The starting design is an 84-residue helical minibinder that lays its first two helices against a largely helical surface of the lactococcin A immunity protein from Ligilactobacillus acidipiscis.

Target sequence: MKRNKAAEDIAKDINSLLQDAITEDERTLLIAAKRRLDKKEYLPKIVGGLKGDLTPLATGRKLSPQVSKFYLKLLNSKYSDKGLGRGLFAVWGNSF

Starting binder sequence: QQELLEALRWLQTAAELFIQFLEENAKKENEEREEEEEEAFEAFQALYRQILSEVRSRGNEEYAQRLERIFERGLRFYERRRQQ

Predicted complex (target, then binder):
Amino acid sequence: MKRNKAAEDIAKDINSLLQDAITEDERTLLIAAKRRLDKKEYLPKIVGGLKGDLTPLATGRKLSPQVSKFYLKLLNSKYSDKGLGRGLFAVWGNSF
Amino acid sequence: QQELLEALRWLQTAAELFIQFLEENAKKENEEREEEEEEAFEAFQALYRQILSEVRSRGNEEYAQRLERIFERGLRFYERRRQQ
Repeated sequence: MKRNKAAEDIAKDINSLLQDAITEDERTLLIAAKRRLDKKEYLPKIVGGLKGDLTPLATGRKLSPQVSKFYLKLLNSKYSDKGLGRGLFAVWGNSF
Repeated sequence: QQELLEALRWLQTAAELFIQFLEENAKKENEEREEEEEEAFEAFQALYRQILSEVRSRGNEEYAQRLERIFERGLRFYERRRQQ
């Protein structure tokens, strides 16, 4: 079974965020991501989906402060399937 | 090219999110404030280093300099926070 410290760190961050004053939109997205982490789904896909879901909130200035910090951490390429070598866009997921 | 322009846009977004976090975190009065700000800075810096390394590996010094200016904006904001 593949084990990833990054997956544990993300799950801890999500659990902490779910205890904070965050918006219902943020809460819904984080709960869905937490369920996928608990099922041990492929981490880069979970992170990519979460980045894609959070990006419109980020550009619209709708992220709560603690979720903004979490989002910055998700932008780190170590969670990506493909890294920056294929294209910088793929590292950050779907931002359109 | 367009990939390099997207890299600049993403770092600009990251800088804005980092600055937003610092502004809101400055309102807190607890011992964890400095640690949270340092964690956020480390995330911003790690993203910057990854993008800069890729751009330099492609020989794009002009874009590397533009990335550095974006990062320096966030860094100066962080340094001012530490002076308070």

All structures and outcomes here are computed predictions, plausible but untested by experiment.

On binder helix 1, Trp10 rests against the target's Thr55, Leu75 and Trp92, Leu17 against its Ser68 and Tyr71, and Phe21 against its Pro65 and Lys69. On binder helix 2, Glu39 pairs with the target's Lys69 and Lys73, Ala43 meets its Leu72 and Lys73, Leu47 touches its Leu75 and Trp92, and Gln50 hydrogen-bonds to its Ser77. Every mutation is made in the binder, and each mutant is compared with the parent sequence, meaning the best design so far.

Problem. Arg58, on helix 2, has no lasting contact with the target. Does the Arg58Ile mutant lose or gain affinity relative to the parent sequence?

Solution. Neither gain nor loss is predicted. Isoleucine also fails to engage the target, which probably explains why trading a charge for a hydrocarbon matters so little. The parent sequence stays.

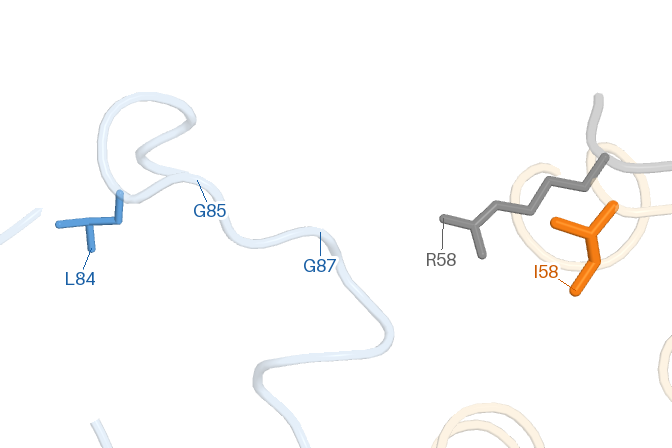
Arg58Ile is shown with target Leu84, Gly85 and Gly87, with the old side chain in gray, the new one in orange and target residues in blue. In every panel, a dashed line is a polar contact in that particular model; a bond that most other predictions lack is treated as absent in the text.

Problem. Trp10, on helix 1, lies against target Thr55, Leu75 and Trp92. In your opinion, does Trp10Tyr push affinity up or down?

Solution. Down, according to the prediction, so tryptophan stays. The mutant cannot be placed reliably on the target. Tyrosine's smaller ring and polar hydroxyl may fit this patch awkwardly, but there are no dependable contacts to confirm that.

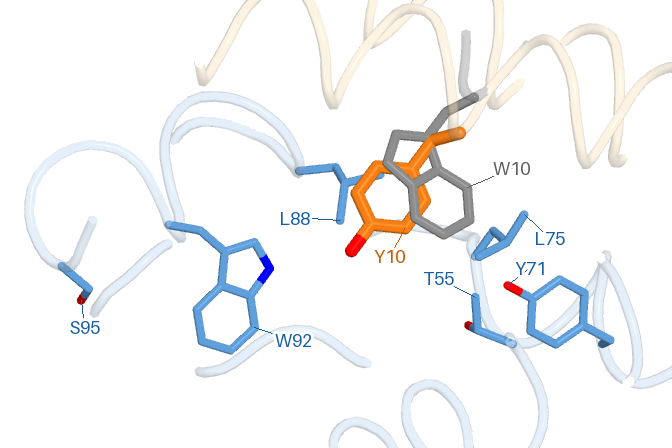
Trp10Tyr is shown with target Thr55, Tyr71, Leu75 and Trp92.

Problem. Phe21, on helix 1, touches target Pro65 and Lys69, while Ala43, on helix 2, touches target Leu72 and Lys73. Is Phe21Asn/Ala43Glu worth making?

Solution. Probably not; binding is predicted to fall, and the pair is dropped. No trustworthy bound arrangement emerges. Asparagine gives up nonpolar surface and glutamate may crowd a close approach to the target, so either or both could be responsible.

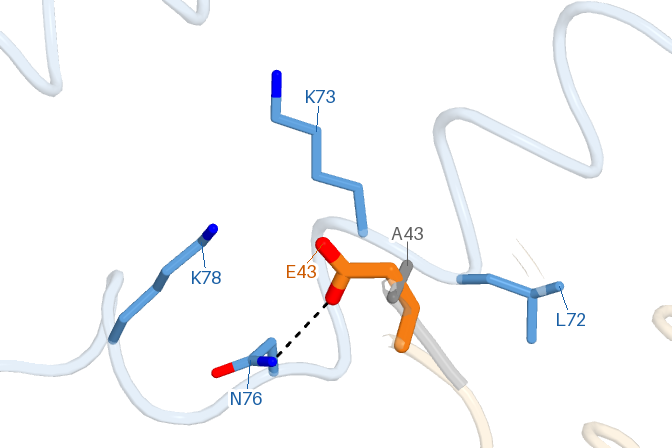
Ala43Glu is shown with target Leu72, Lys73, Asn76 and Lys78.

Problem. Glu39, on helix 2, forms salt bridges with target Lys69 and Lys73. Can you tell whether Glu39Phe loses or gains affinity?

Solution. It loses predicted affinity and is set aside. Its position on the target becomes uncertain, plausibly because an uncharged ring cannot replace a carboxylate between positively charged lysines.

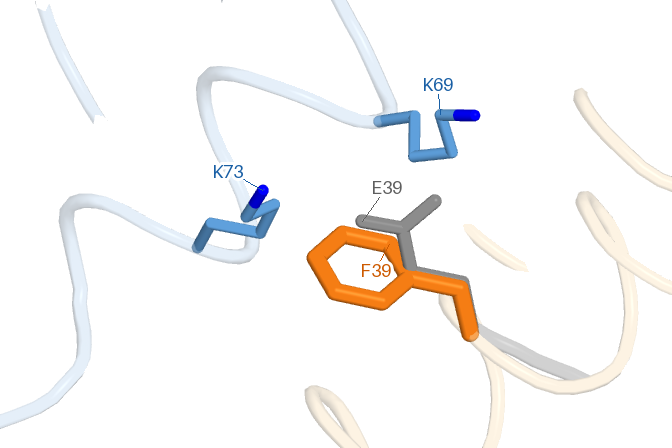
Glu39Phe is overlaid on the parent's pose beside target Lys69 and Lys73.

Problem. Glu39Leu puts an aliphatic side chain in place of the same partner of target Lys69 and Lys73. Does it move affinity up or down?

Solution. Down, in the model, and again the placement is unreliable. Both an aromatic and an aliphatic replacement fare worse, which suggests that the missing negative charge matters more than shape. Glutamate stays.

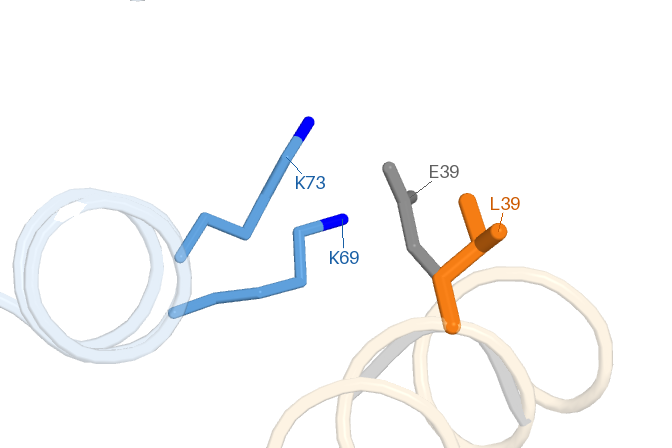
Glu39Leu is overlaid on the parent's pose beside target Lys69 and Lys73.

Problem. Trp10Thr removes the large ring that meets target Thr55, Leu75 and Trp92. Is it worth it?

Solution. Not for binding; no change is expected, and the parent sequence stands. Threonine only grazes target Leu88, and the binder shifts: its Glu36 gains a hydrogen bond to target Gln66, while its Glu39 loses the bridge to target Lys73. Repositioning may offset the missing ring. Since tyrosine fares worse than threonine, size alone does not explain this position.

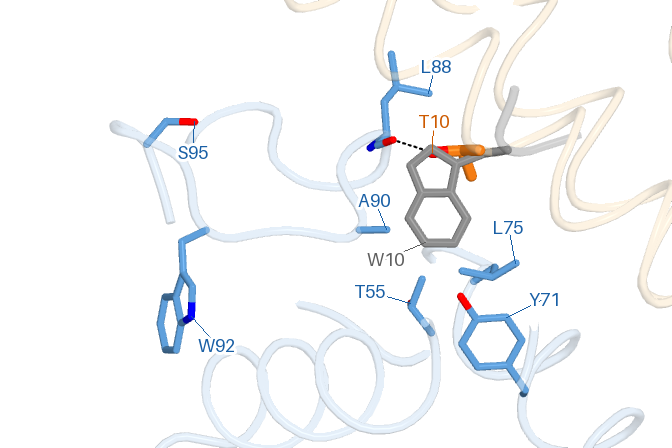
Trp10Thr is shown with target Thr55, Leu75, Leu88 and Trp92.

Problem. Arg58His changes the helix 2 arginine that has no regular partner on the target. Is affinity lost or gained?

Solution. Neither, by prediction. Histidine finds no partner either, and binder Gln50 loses its packing against target Ser77 at no apparent cost. Position 58 seems to lie outside the working interface, and arginine remains.

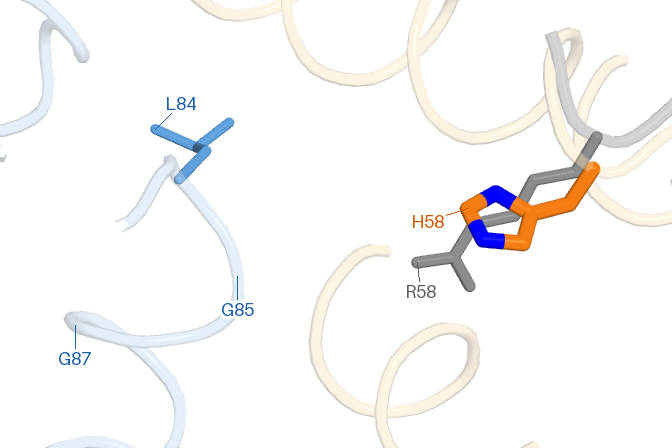
Arg58His is shown with target Leu84, Gly85 and Gly87.

Problem. Phe18, on helix 1, just brushes target Leu72. Which way does Phe18Leu push affinity?

Solution. In neither direction, the model suggests, so it is not kept. Leucine makes the same glancing contact, probably too slight for ring or chain to matter. Binder Gln20 gains a hydrogen bond to target Ser68, and binder Gln50 trades packing against target Ser77 for target Leu88.

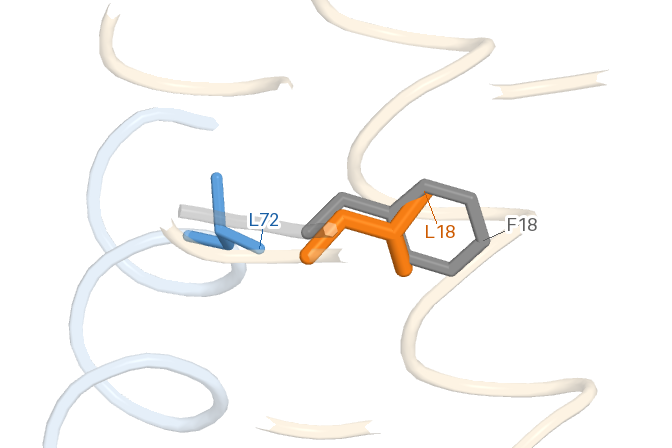
Phe18Leu is shown with target Leu72.

Problem. The methyl group of Ala43, on helix 2, sits against target Leu72 and Lys73. Is Ala43Gly worth trying?

Solution. Probably, yes. A gain in binding is predicted, and this mutant becomes the parent sequence. Glycine lightly touches target Leu72, Leu75 and Asn76, and the binder settles differently. Its Ala7 reaches target Trp92, and its Trp10 hydrogen-bonds to target Tyr71 and meets target Val91. In exchange, binder Glu24 loosens from target Pro65, binder Glu39 loses its bridge to target Lys69, and binder Gln50 loses a hydrogen bond to target Ser77.

Glycine usually destabilizes a helix, but removing the methyl here may let the binder seat itself better. That would also fit the poorer result of the mutant containing Ala43Glu.

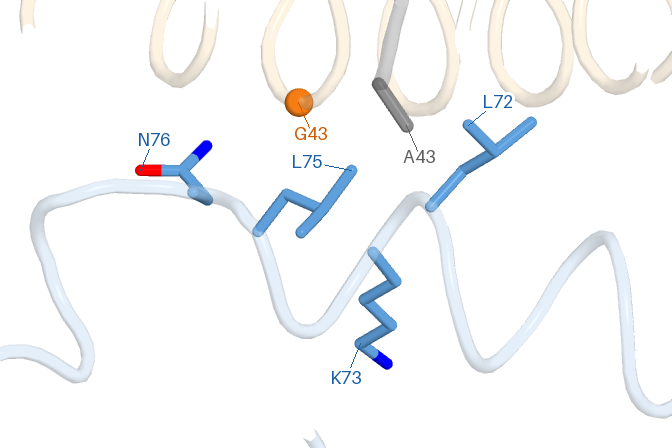
Ala43Gly is shown with target Leu72, Lys73, Leu75 and Asn76.

Problem. In the new parent sequence, Phe21 leans on target Lys69. Does the Phe21Leu mutant lose or gain affinity?

Solution. It gains predicted affinity and is carried forward. Leucine lies against the same lysine. A compact aliphatic group may suit the lysine's hydrocarbon stem better than a rigid ring, though the unchanged contacts do not explain the gain.

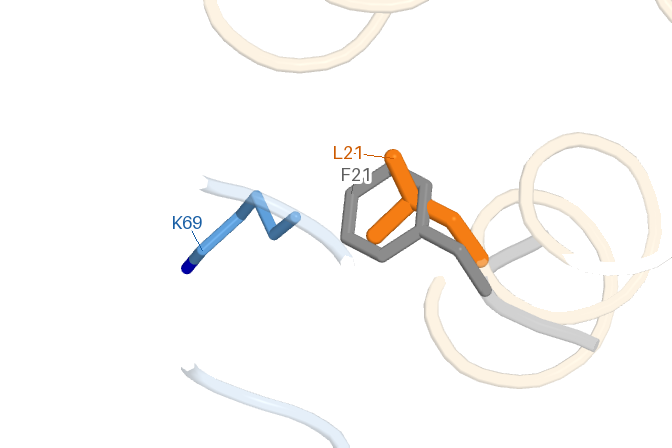
Phe21Leu is shown with target Lys69.

Problem. Glu24, on helix 1, now skims target Pro65, and Ala46, on helix 2, rests on target Asn76. Would you expect Glu24Asp/Ala46Ser to send affinity up or down?

Solution. Up, as computed, and both mutations join the parent sequence. Aspartate makes no lasting contact. Serine keeps the contact with target Asn76 and hydrogen-bonds to the backbone of target Leu75 and Ser77, as well as to the latter's side chain. Binder Trp10 exchanges target Thr55 for target Leu75, and binder Glu42 loses a hydrogen bond to target Asn76. A small hydroxyl satisfying backbone polar groups is an appealing explanation, but neither mutation is tested alone.

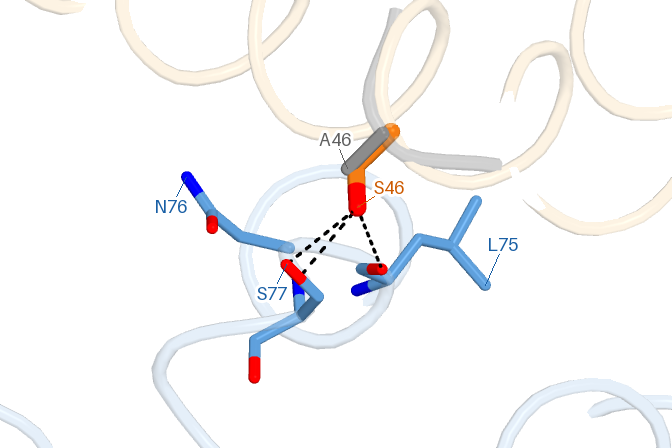
Ala46Ser is shown with target Leu75, Asn76 and Ser77.

Problem. Glu16, on helix 1, forms a salt bridge with Arg61 in a target loop. Is Glu16Ser worthwhile?

Solution. Not for binding, which is expected to stay level, so glutamate remains. Serine scarcely reaches the arginine, and binder Ser46 loses its bond to the side chain of target Ser77. The salt bridge may be worth little because water competes for both charges.

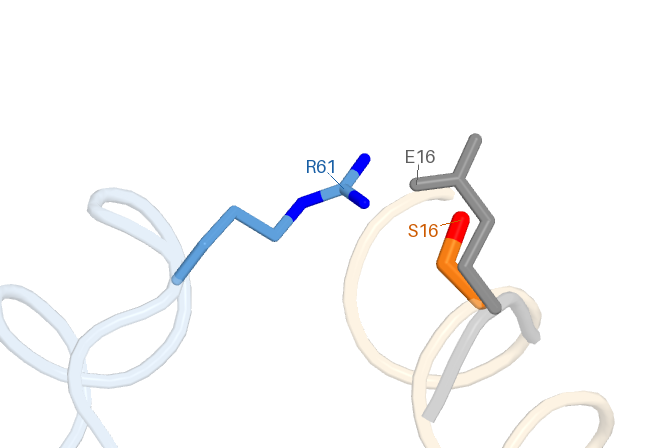
Glu16Ser is shown with target Arg61.

Problem. Leu67, on helix 3, lies away from the target. Does Leu67Thr cost affinity or add to it?

Solution. No loss or gain is predicted, and leucine stays. Threonine is also out of reach, so its added polarity probably has no bearing on the interface.

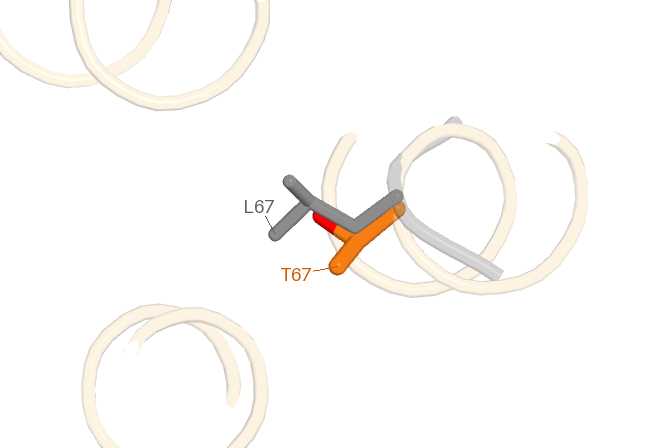
Leu67Thr is shown with no target residue near enough to draw.

Problem. Glu37, on helix 2, makes no consistent target contact. Does Glu37Leu raise or lower affinity?

Solution. Neither, it seems from the model, and it is not adopted. Leucine stays clear of the target. Binder Ala7, Phe18 and Glu32 pick up contacts with target Phe89, Leu72 and Lys69, respectively, and binder Arg33 no longer sits by that like-charged lysine. Binder Ser46, however, loses its bond to the side chain of target Ser77. These indirect changes may be minor or may cancel.

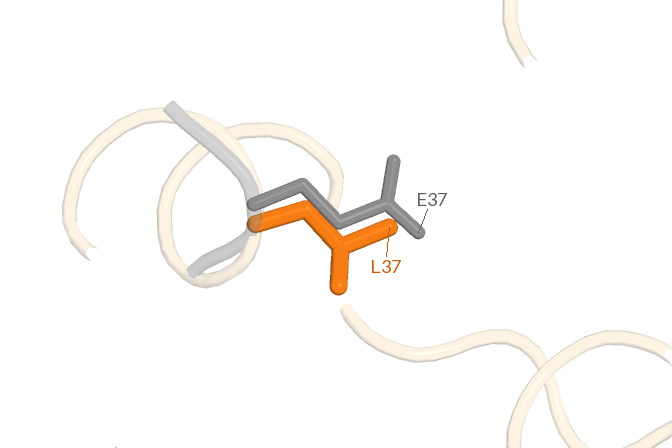
Glu37Leu is shown with no target residue near enough to draw.

Problem. Glu34, on helix 2, has no settled target partner. Is reversing its charge with Glu34Lys worth it?

Solution. Not for binding; the prediction is about the same, and glutamate stays. Lysine is probably too far from the target for its charge to count. The bond from binder Ser46 to the side chain of target Ser77 again drops out.

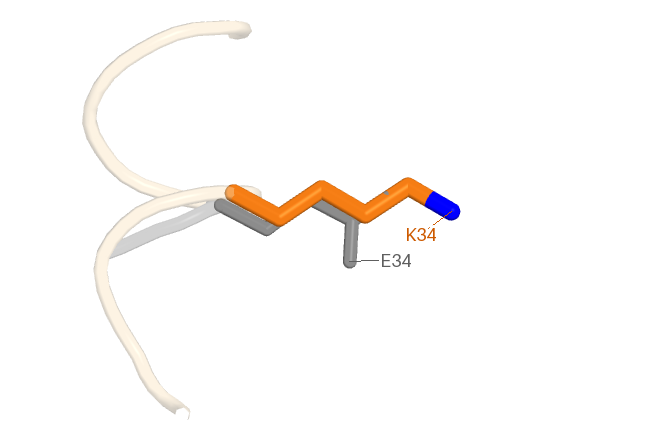
Glu34Lys is shown with no target residue near enough to draw.

Problem. Gln2, at the start of helix 1, does not engage the target. Does Gln2Arg lose or gain affinity against the parent sequence?

Solution. Modelled affinity does neither, so the parent sequence holds. Arginine finds no partner. Binder Arg33 is no longer close to target Lys69, but relief from that repulsion is apparently too small to register.

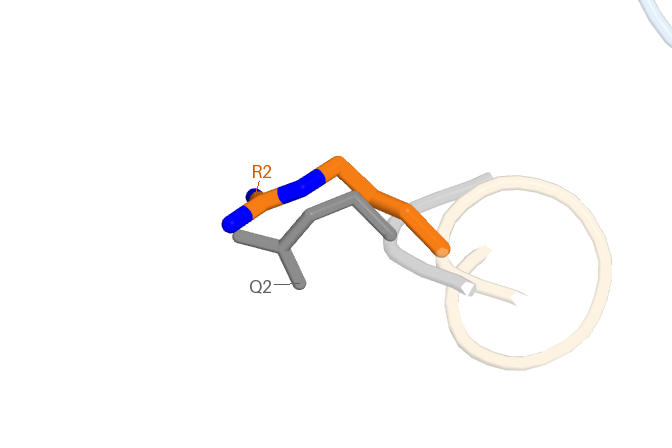
Gln2Arg is shown with no target residue near enough to draw.

Problem. Trp10 now hydrogen-bonds to target Tyr71 and nestles against target Leu75, Val91 and Trp92. Does Trp10Ala drive affinity up or down?

Solution. In neither direction, as predicted here, and tryptophan is retained. Alanine still touches target Trp92, while binder Ala7 lets go of it. Binder Glu3 gains contact with target Phe89, and binder Glu39 is no longer near the like charge of target Asp9. These changes may compensate, but as with threonine, the ring appears less essential than its contacts imply.

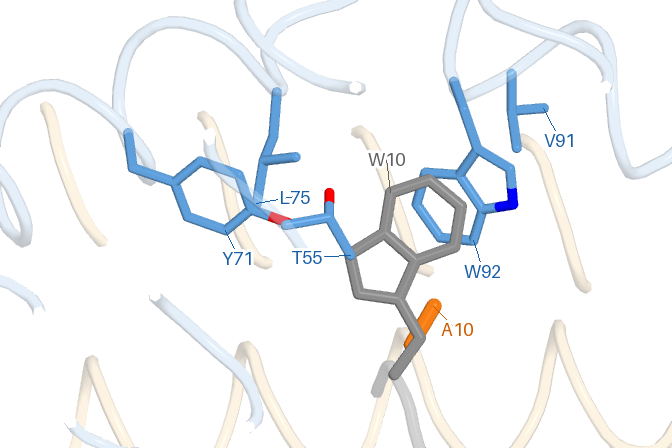
Trp10Ala is shown with target Tyr71, Leu75, Val91 and Trp92.

Problem. Glu3, early in helix 1, makes faint contact with target Trp92 and Phe96. Is Glu3Tyr worth making?

Solution. Not for binding; no change is expected, and it is not kept. Tyrosine settles against target Phe89 and Phe96, a reasonable aromatic match, but binder Trp10 loses contact with target Leu75. One effect may offset the other.

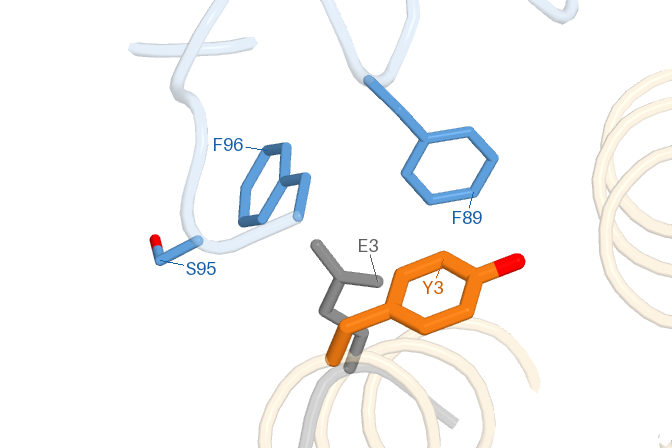
Glu3Tyr is shown with target Phe89, Ser95 and Phe96.

The best design overall is Phe21Leu/Glu24Asp/Ala43Gly/Ala46Ser. It is predicted to bind far better than the starting design, and its interface is modelled with confidence.

Final binder sequence: QQELLEALRWLQTAAELFIQLLEDNAKKENEEREEEEEEAFEGFQSLYRQILSEVRSRGNEEYAQRLERIFERGLRFYERRRQQ

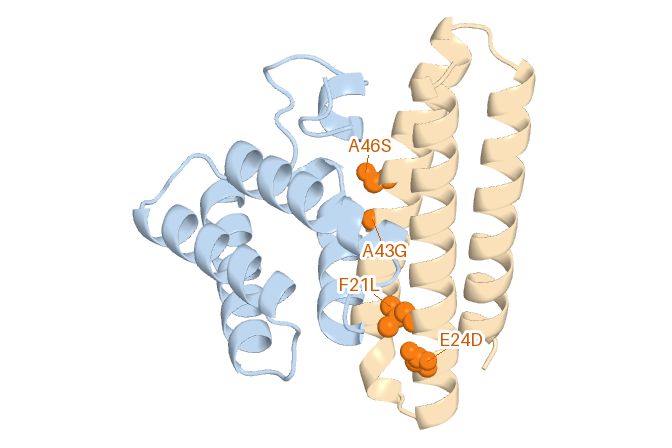
The whole final complex is shown with the target in pale blue, the binder in pale orange and the side chains that differ from the start as orange spheres.

Against this target, the predictions favor a close, largely nonpolar fit. Binder Ala7, Leu17, Ala40 and Leu47 cover target Trp92, Tyr71, Leu72 and Leu75, although these binder positions are never varied. The clearest preferences are glycine at binder position 43, facing target Leu72, and leucine at 21, against target Lys69. Glutamate is favored at 39, beside target Lys73. Serine at 46, within reach of the backbone of target Leu75 and Ser77, is favored in company with aspartate at 24.

The predictions argue against hydrophobic replacements for binder Glu39, the combination Phe21Asn/Ala43Glu, and tyrosine at position 10, even though threonine and alanine are tolerated there. The mutations tried at binder positions 3, 16 and 18, which touch the target, and at 2, 34, 37, 58 and 67, which do not, leave predicted binding about where it is.